# Mutating a minibinder against a Streptomyces RelE/ParE toxin

A glutamate stands out from one helix of the target, a Streptomyces type II toxin-antitoxin system toxin of the RelE/ParE family, with leucines beside it and a proline-rich loop just beyond. An 84-residue minibinder is modelled against this site. All structures and binding changes described here are computed predictions, not experimental observations.

Target sequence: MSELYQVELEPEVTQWLDGLSDKHFGKVDDASGLLAELGPAMPMPLARPLRDGVWELRLVLGDIDARITYWIAPDRRIVFLTWFRKTQQHEEKQIARAVLARKQCEAEHGPADADFHRSASNGGMP

Starting binder: SMTIAERLRSLLERVENGEGSHEDNLEELKEIVKDAKEASKSWPEEERKSFEVFLEGIVRLFERGISKRRKIYILSALLEVLEN

Co-folded model of the target and the binder:
């Protein structure tokens, strides 16, 4: 146990968070805080592995069964890739979208030392 | 005698209602976690280690005690894991 993971947001997630009520944002902030503490130790049913290194963080925001997809990047970074409202048992389209987002995010980052300054947005601070 | 989950549900209710001091509630959480660790000793090693890391993170976040909302989230998260 050492430092917290640093949470970074892709634009889709930032835009979604900007539209949340203070109450719902607080719930995302709480879940993000626990994830930052635990990283890969965040257990079922709070998080679920999907595929290709992508996970989903599970949240209930009022009547919305929300999912935030994420991956754990080098240097103790957690990148929130996409979000979606869970409406079906199988969400393959959403999983595929998140996997693509991870691959694009990873391709934009070189070795951790080469792209160090992307961490301006942590855990949805307004 | 109460189960671990029943004790945790009782603690969650106390925190939701603003009852008990932070120190008393933290102490009860530590006792619950201690018993949960003991109950997990028969688990496959990797599952046990991961669970212990989770439990330790739960205690650290609760101890920091930033807000009632966050304490409620932490206890609810632990309860959800224990009841799955």
């Amino acid at each position: 146990m050492s430092e917290l993971y640093q949470v970074e947001l892709e634009p889709e997630v930032t835009q979604w968070l900007d539209g949340l009520s203070d109450k719902h944002f607080g719930k995302v902030d709480d879940a993000s805080g626990l994830l930052a503490e635990l990283g890969p130790a965040m257990p079922m049913p709070l998080a679920r592995p999907l595929r290709d290194g992508v996970w989903e963080l599970r949240l209930v925001l009022g009547d919305i069964d929300a999912r935030i997809t994420y991956w754990i990047a080098p240097d103790r970074r957690i990148v929130f890739l996409t979000w979606f409202r869970k409406t079906q048992q199988h969400e393959e389209k959403q999983i595929a979208r998140a996997v693509l987002a991870r691959k694009q995010c990873e391709a934009e980052h070189g070795p951790a030392d080469a792209d160090f300054h992307r961490s301006a947005s942590n855990g949805g601070m307004p | 005698s109460m189960t671990i989950a029943e004790r945790l549900r009782s603690l969650l209710e106390r925190v939701e209602n603003g009852e008990g001091s932070h120190e008393d509630n933290l102490e009860e959480l530590k006792e619950i976690v201690k018993d949960a660790k003991e109950a997990s000793k028969s688990w496959p090693e990797e599952e046990r280690k991961s669970f212990e890391v989770f439990l330790e993170g739960i205690v650290r976040l609760f101890e920091r005690g930033i807000s009632k909302r966050r304490k409620i989230y932490i206890l609810s998260a632990l309860l959800e894991v224990l009841e799955n």

The glutamate is target E37, which forms salt bridges with R60 and R64 on the binder's helix 3. From helix 4, binder R69 and R70 pair with the target's acidic D29/D30 patch. Binder F54, L61 and Y73 cover nonpolar surface around target L34 and L38, and the end of helix 4 lies along the target's P43–L46 loop. Every mutation is made in the binder, and each mutant is compared with the working design, the best one so far.

## Mutant 1: K49R, V53A, E56D

On helix 3, V53 rests on target A41, while K49 and E56 have no steady contact with the target. Predicted affinity is higher with the three mutations, and this becomes the working design. A53 only grazes target L38 and A41, and R49 and D56 remain out of contact. The contacts do not explain the gain, and no single mutation can take the credit.

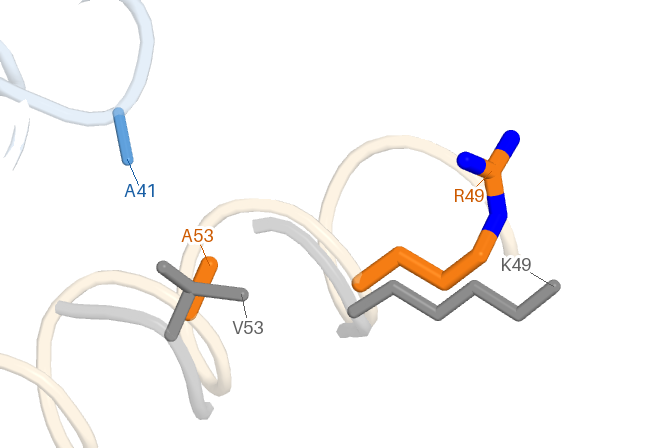
V53A and K49R with target A41, showing old side chains in gray, new ones in orange and target residues in blue. In every panel, a dashed line is a polar contact in that particular model; the text goes by what most predictions agree on, which may be fewer bonds.

## Mutant 2: F54I

The ring of F54, on helix 3, lies against target L38, P43 and L46. The isoleucine mutant is a far poorer predicted binder and is dropped. It has no reliable bound pose. Isoleucine is hydrophobic too, but its shorter, branched side chain probably cannot span the gap between the target's helix and loop.

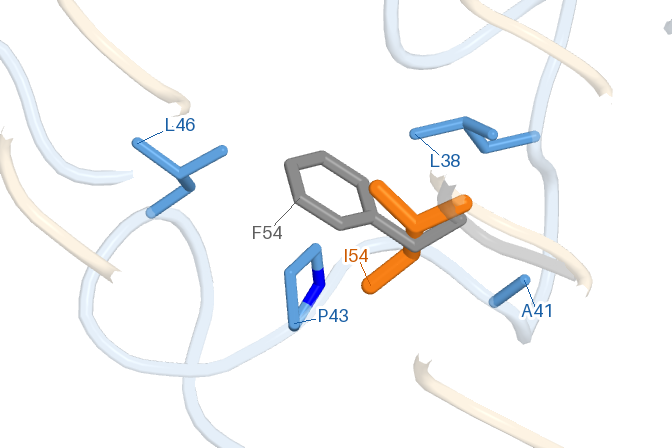
F54I laid onto the earlier design's pose, with target L38, A41, P43 and L46.

## Mutant 3: S76E

S76 sits on helix 4 without any lasting target contact. Glutamate here is predicted to improve binding and joins the working design. E76 also stays clear of the target, so contacts offer no explanation. Glutamate favors helices more than serine does and may steady helix 4.

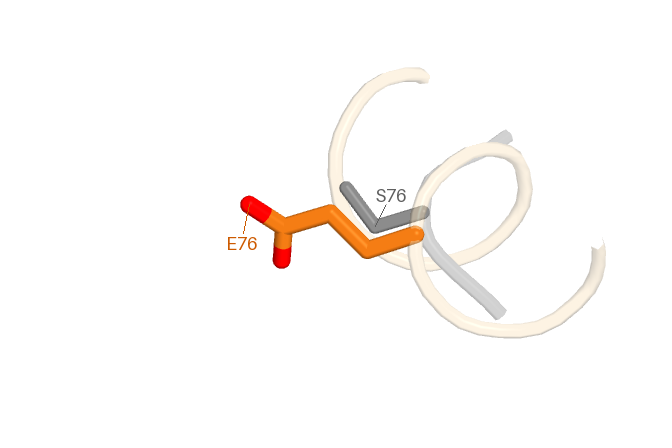
S76E, with no target residue close enough to be drawn.

## Mutant 4: R70Y, E80Y

On helix 4, R70 forms salt bridges with target D29 and D30 and hydrogen-bonds to the D29 backbone, while E80 leans on target P45. The tyrosine pair is predicted to be harmful and is not kept.

The binder shifts. Y70 lies along target D30, G33, L34 and E37, with a hydrogen bond to the G33 backbone, and Y80 meets target V60 and D65. Binder F54 leaves target L38 and P43 for P45. The new packing apparently does not repay the lost charge pairs and the displaced ring.

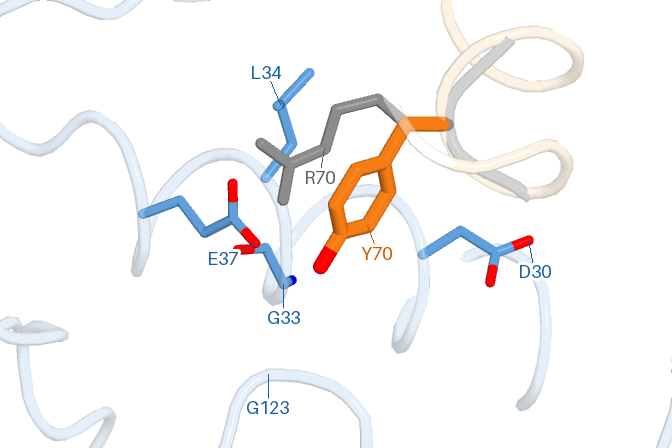
R70Y with the old binder laid onto the new pose, near target D30, G33, L34 and E37.

## Mutant 5: G57R, L61F

G57 on helix 3 just brushes target E37 and L38, and L61, a turn along, presses on target L34 and E37. Predicted affinity is much lower, so the working design stands.

In a shifted pose, R57 pairs with target E37 and F61 covers target G33, L34 and E37. Binder E80 gains a salt bridge to target R58, but binder R60 loses its own to E37. The extra bulk may prevent the helices from sitting close, with one arginine merely displacing another.

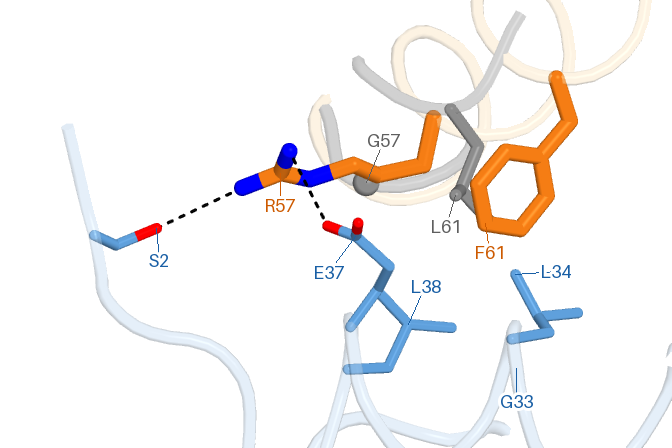
G57R and L61F with target G33, L34, E37 and L38.

## Mutant 6: F54I

This mutation is now made with E76 present, again replacing the ring that touches target L38, P43 and L46. It is predicted to impair binding and is discarded. The binder adopts a different pose, with I54 on target M44 and P45, suggesting that isoleucine cannot hold the original seat.

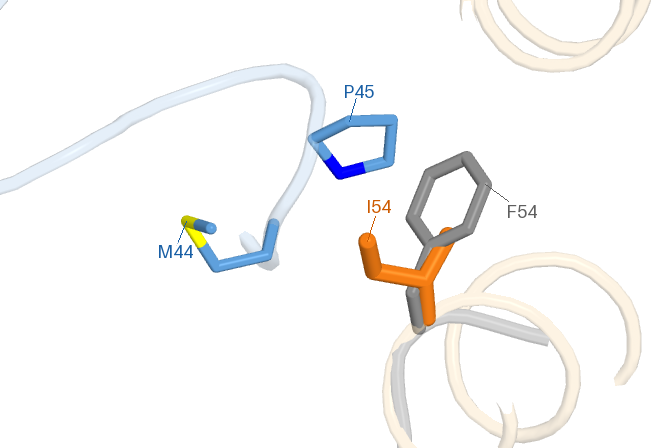
F54I with the old binder laid onto the new pose, beside target M44 and P45.

## Mutant 7: R60K

R60 lies against target E37 and forms a salt bridge with it. The lysine version is a poorer predicted binder, and arginine stays. K60 makes the same kinds of contact, so the cause is not evident. Arginine's flat guanidinium group may grip the carboxylate better than lysine's single amine.

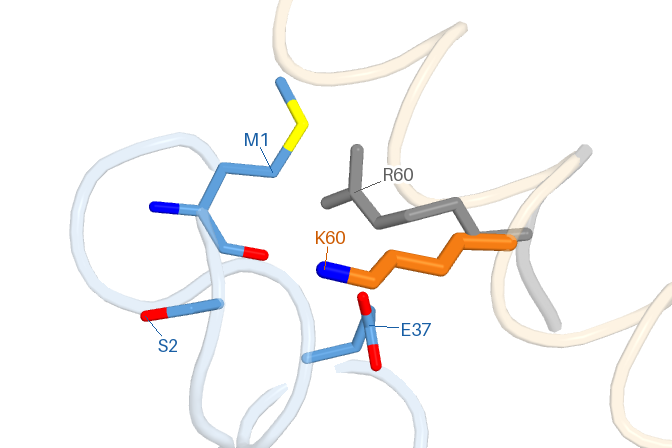
R60K with target M1, S2 and E37.

## Mutant 8: R64A, R70M

R64 on helix 3 pairs with target E37, and R70 on helix 4 with target D29 and D30. Replacing both is predicted to be very harmful, and the mutant is set aside. No dependable pose emerges. Neither alanine nor methionine can form a salt bridge, so the likely cause is lost charge pairing at both acidic spots, though each mutation's share is unknown.

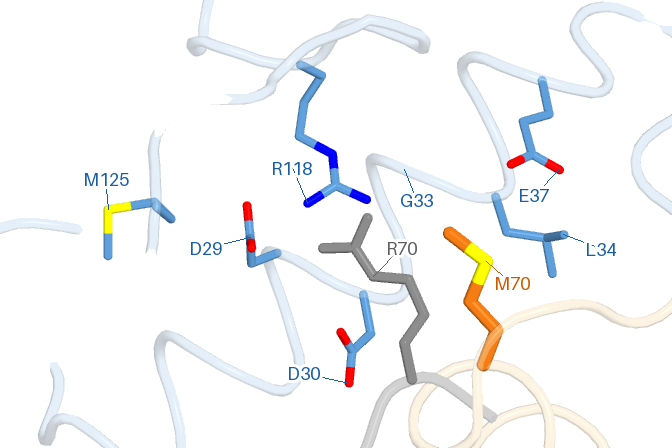
R70M with target D29, D30, G33, L34 and E37.

## Mutant 9: R60H, E80A

R60 is salt-bridged to target E37, and E80 touches target P45. Predicted affinity is lower for this pair, which is not carried forward. H60 offers E37 only a hydrogen bond, and A80 hardly reaches P45. Either loss could matter, as histidine is short and mostly neutral and alanine covers little of a proline ring.

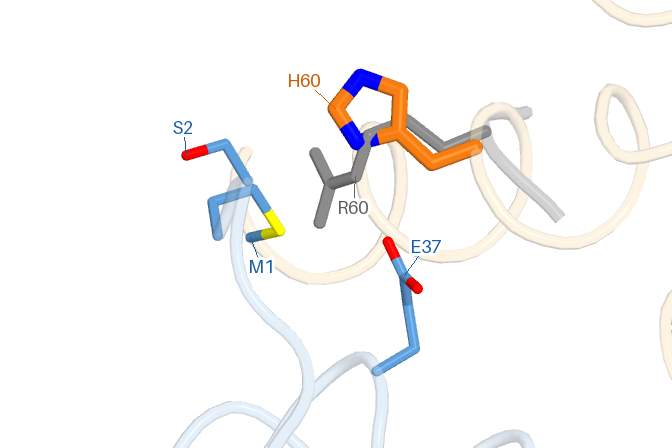
R60H with target M1, S2 and E37.

## Mutant 10: G57K, L61N

G57 sits at the edge of contact with target E37 and L38, and L61 covers target L34 and E37. Together the mutations are predicted to impair binding severely, and both are dropped.

K57 lies on E37 and L38, while N61 hydrogen-bonds to E37 but no longer covers L34. As in mutant 5, binder R60 loses target E37 and binder E80 picks up target R58. A long side chain at 57 may crowd out R60, and a polar one at 61 is probably a poor neighbor for leucine.

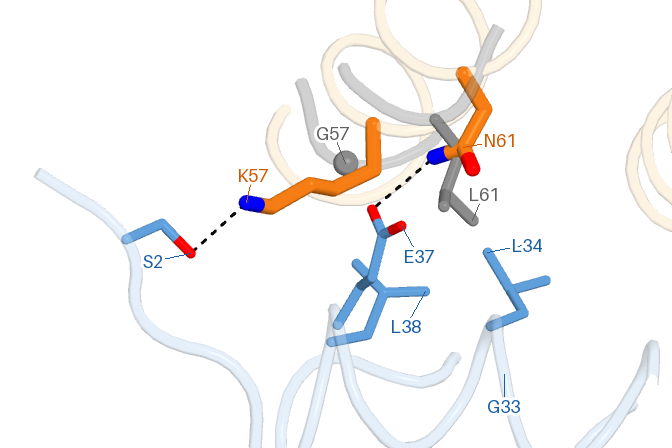
G57K and L61N with target G33, L34, E37 and L38.

## Mutant 11: F54L, A77Y

F54 and helix 4's A77 both touch target L46, with F54 also reaching target L38 and P43. This mutant is a much poorer predicted binder and goes no further. Its placement on the target is uncertain. Losing the ring at 54 could be enough, given the isoleucine results, but a tyrosine at 77 might also crowd L46.

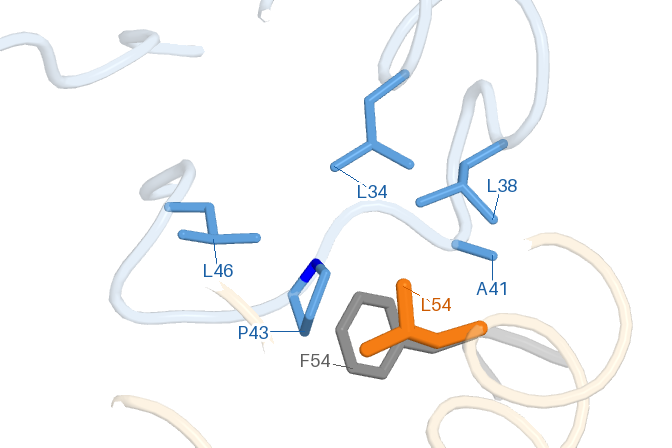
F54L laid onto the earlier design's pose, with target L34, L38, A41, P43 and L46.

## Mutant 12: L61M, Y73F

L61 contacts target L34 and E37, while Y73 on helix 4 rests on target D30, A31 and L34. The pair is predicted to be helpful, and both mutations enter the working design.

M61 keeps leucine's partners, and F73 keeps tyrosine's while adding target K27. Flexible methionine may fit more closely, and a ring without a hydroxyl may be easier to bury. The two effects are not separated.

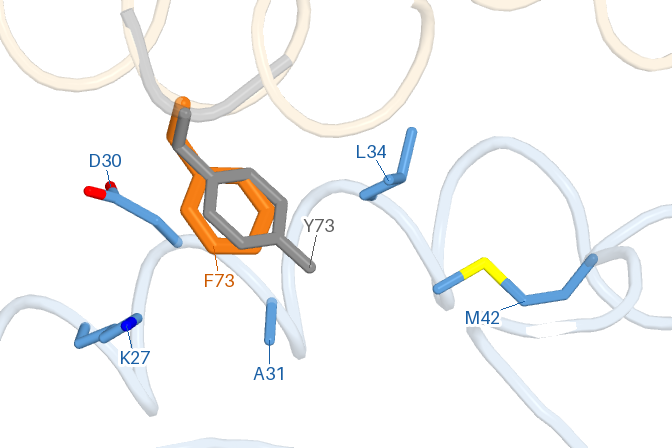
Y73F with target K27, D30, A31, L34 and M42.

## Mutant 13: F54I

With M61 and F73 in place, F54 still sits on target L38, P43 and L46. Isoleucine gives a much lower predicted affinity and is not adopted. No trustworthy pose is found, so the changes nearby do not seem to make the ring dispensable.

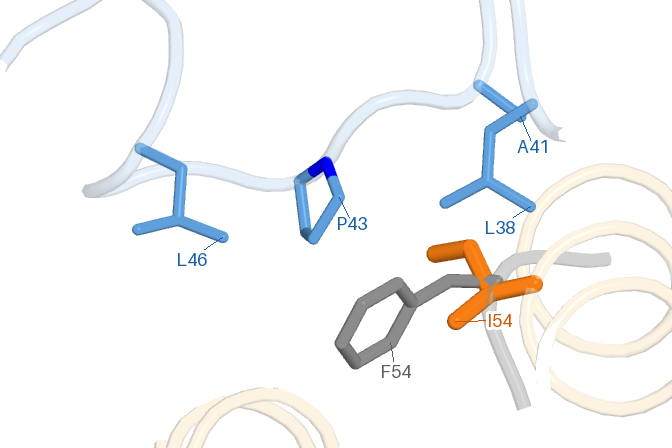
F54I with target L38, A41, P43 and L46.

## Mutant 14: F54S, R60Q

F54 spans target L38, P43 and L46, and R60 now touches target M1 as well as pairing with E37. These mutations are predicted to be highly harmful and are left behind. The binder docks differently, with S54 on target P45 and Q60 making no steady contact. Removing a hydrophobic anchor and a charge together probably leaves helix 3 little to hold on with.

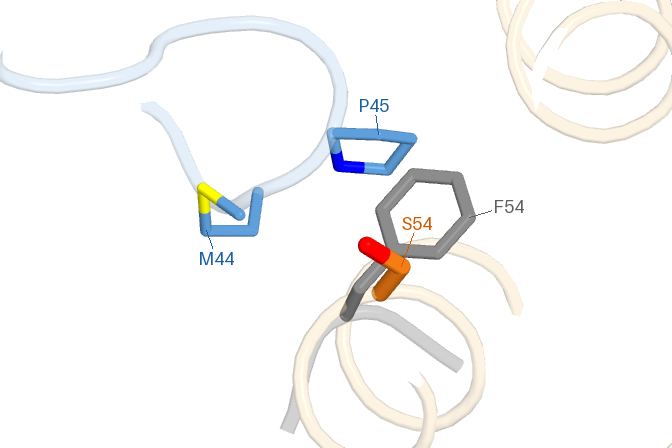
F54S with the old binder laid onto the new pose, beside target M44 and P45.

## Mutant 15: A53V, I74Y

A53 lightly touches target L38 and A41, and I74 on helix 4 scarcely reaches target L34. The result is a far poorer predicted binder, so the working design is unchanged.

V53 regains contact with A41 and Y74 lies on L34. However, binder R69 stops packing against target G26 and D30, and binder F73 loses target K27. Since valine was present in the starting design, the bulky tyrosine is the likelier cause, perhaps propping helix 4 away, but it is not tested alone.

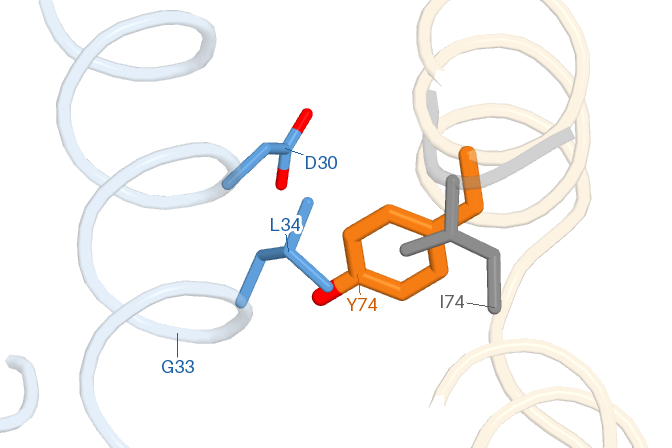
I74Y with target D30, G33 and L34.

## Mutant 16: A77M

A77 makes its contact with target L46. Methionine is predicted to be harmless but offers no clear gain, so alanine stays. M77 reaches target L34 as well as L46, and binder E80 also meets L46, while binder R69 loses its packing on target D30. There seems to be room for a flexible side chain, with gains and losses roughly cancelling.

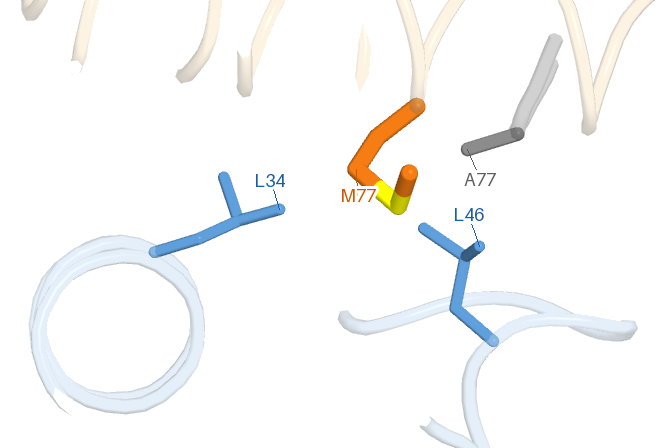
A77M with target L34 and L46.

## Mutant 17: A53M, G57S, I74K

All three positions make only glancing contact: A53 with target L38 and A41, G57 with target E37 and L38, and I74 with target L34. The combination is predicted to impair binding greatly and is dropped.

M53 settles on A41, S57 hydrogen-bonds to E37, and K74 still barely meets L34. Elsewhere, binder M61 loses target L34, and the salt bridges from binder R64 to target E37 and binder R69 to target D29 disappear. Filling the small positions may disturb more valuable contacts, and lysine may suit the nonpolar surroundings poorly.

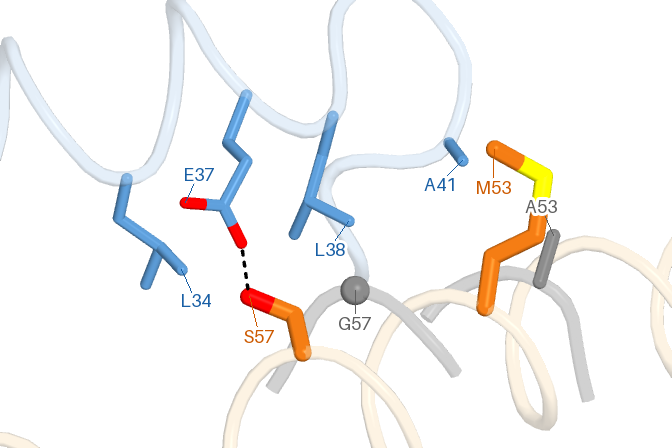
G57S and A53M with target L34, E37, L38 and A41.

## Mutant 18: F73M

F73 lies across target K27, D30, A31 and L34. With methionine, predicted affinity is far lower, and phenylalanine is retained. M73 touches only D30 and L34, and binder R69 loses target G26 and its salt bridge to D29. A thin, flexible chain probably cannot replace the broad ring, which may also help position R69.

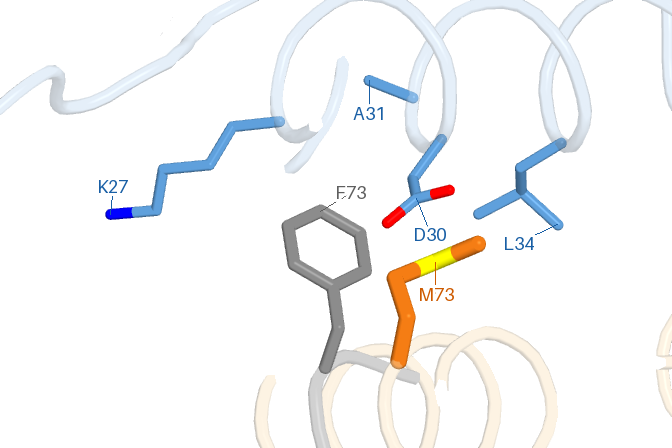
F73M with target K27, D30, A31 and L34.

## Mutant 19: F73R

Here arginine replaces the ring that covers target K27, D30, A31 and L34. The mutation is predicted to be strongly harmful and is not kept. R73 forms a salt bridge with D30 but leaves the other residues, and binder R69 loses contacts with target G26, D29 and D30. The new charge pair appears a poor trade for nonpolar packing, and the arginines may compete.

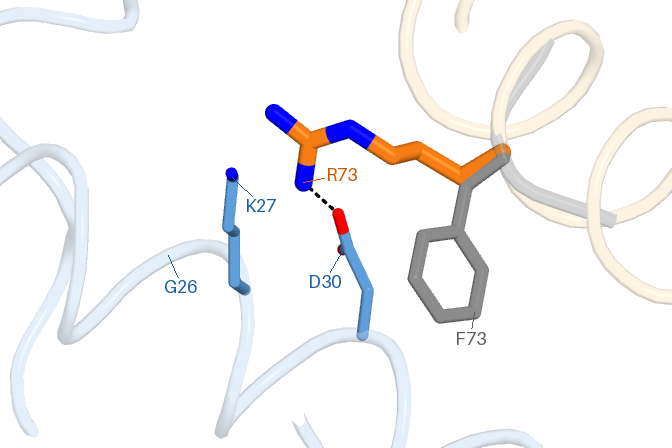
F73R with the old binder laid onto the new pose, near target G26, K27 and D30.

## The final design

The best design overall is mutant 12, carrying K49R, V53A, E56D, L61M, Y73F and S76E. It is a far better predicted binder than the starting design, and its interface is modelled with confidence.

Final binder: SMTIAERLRSLLERVENGEGSHEDNLEELKEIVKDAKEASKSWPEEERRSFEAFLDGIVRMFERGISKRRKIFILEALLEVLEN

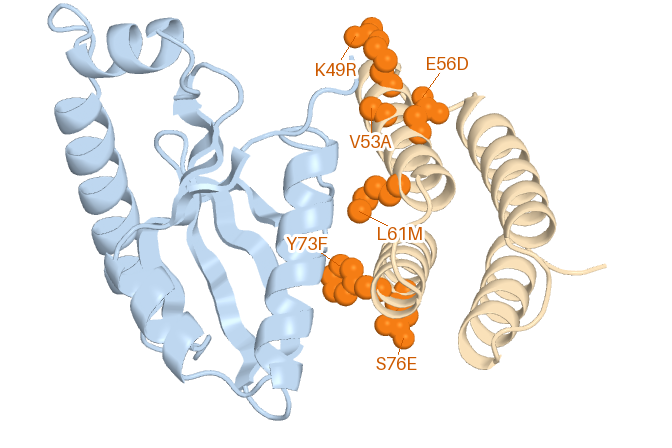
The whole final complex, with the target pale blue, the binder pale orange and side chains that differ from the start as orange spheres.

## What this target wants from a binder

The predictions favor two aromatic anchors: binder F54 against target L38, P43 and L46, and binder F73 across target K27, D30, A31 and L34. Isoleucine does not substitute at 54, nor do methionine or arginine at 73. Between them, binder position 61 suits methionine or leucine over target L34.

The acidic residues call for arginines, with binder R60 and R64 at target E37, and binder R69 and R70 at target D29 and D30. At 60, even lysine lowers predicted affinity. Binder A77, E80, V81 and N84 line the target's P43–L46 loop, and 77 also tolerates methionine. Away from direct contact, glutamate is favored over serine at binder position 76.

The predictions argue for keeping binder A53 and G57 small and leaving I74 alone, although that evidence comes from combined mutations. Above all, they disfavor buying a new salt bridge or hydrogen bond at the cost of the aromatic packing or the existing arginine pairs.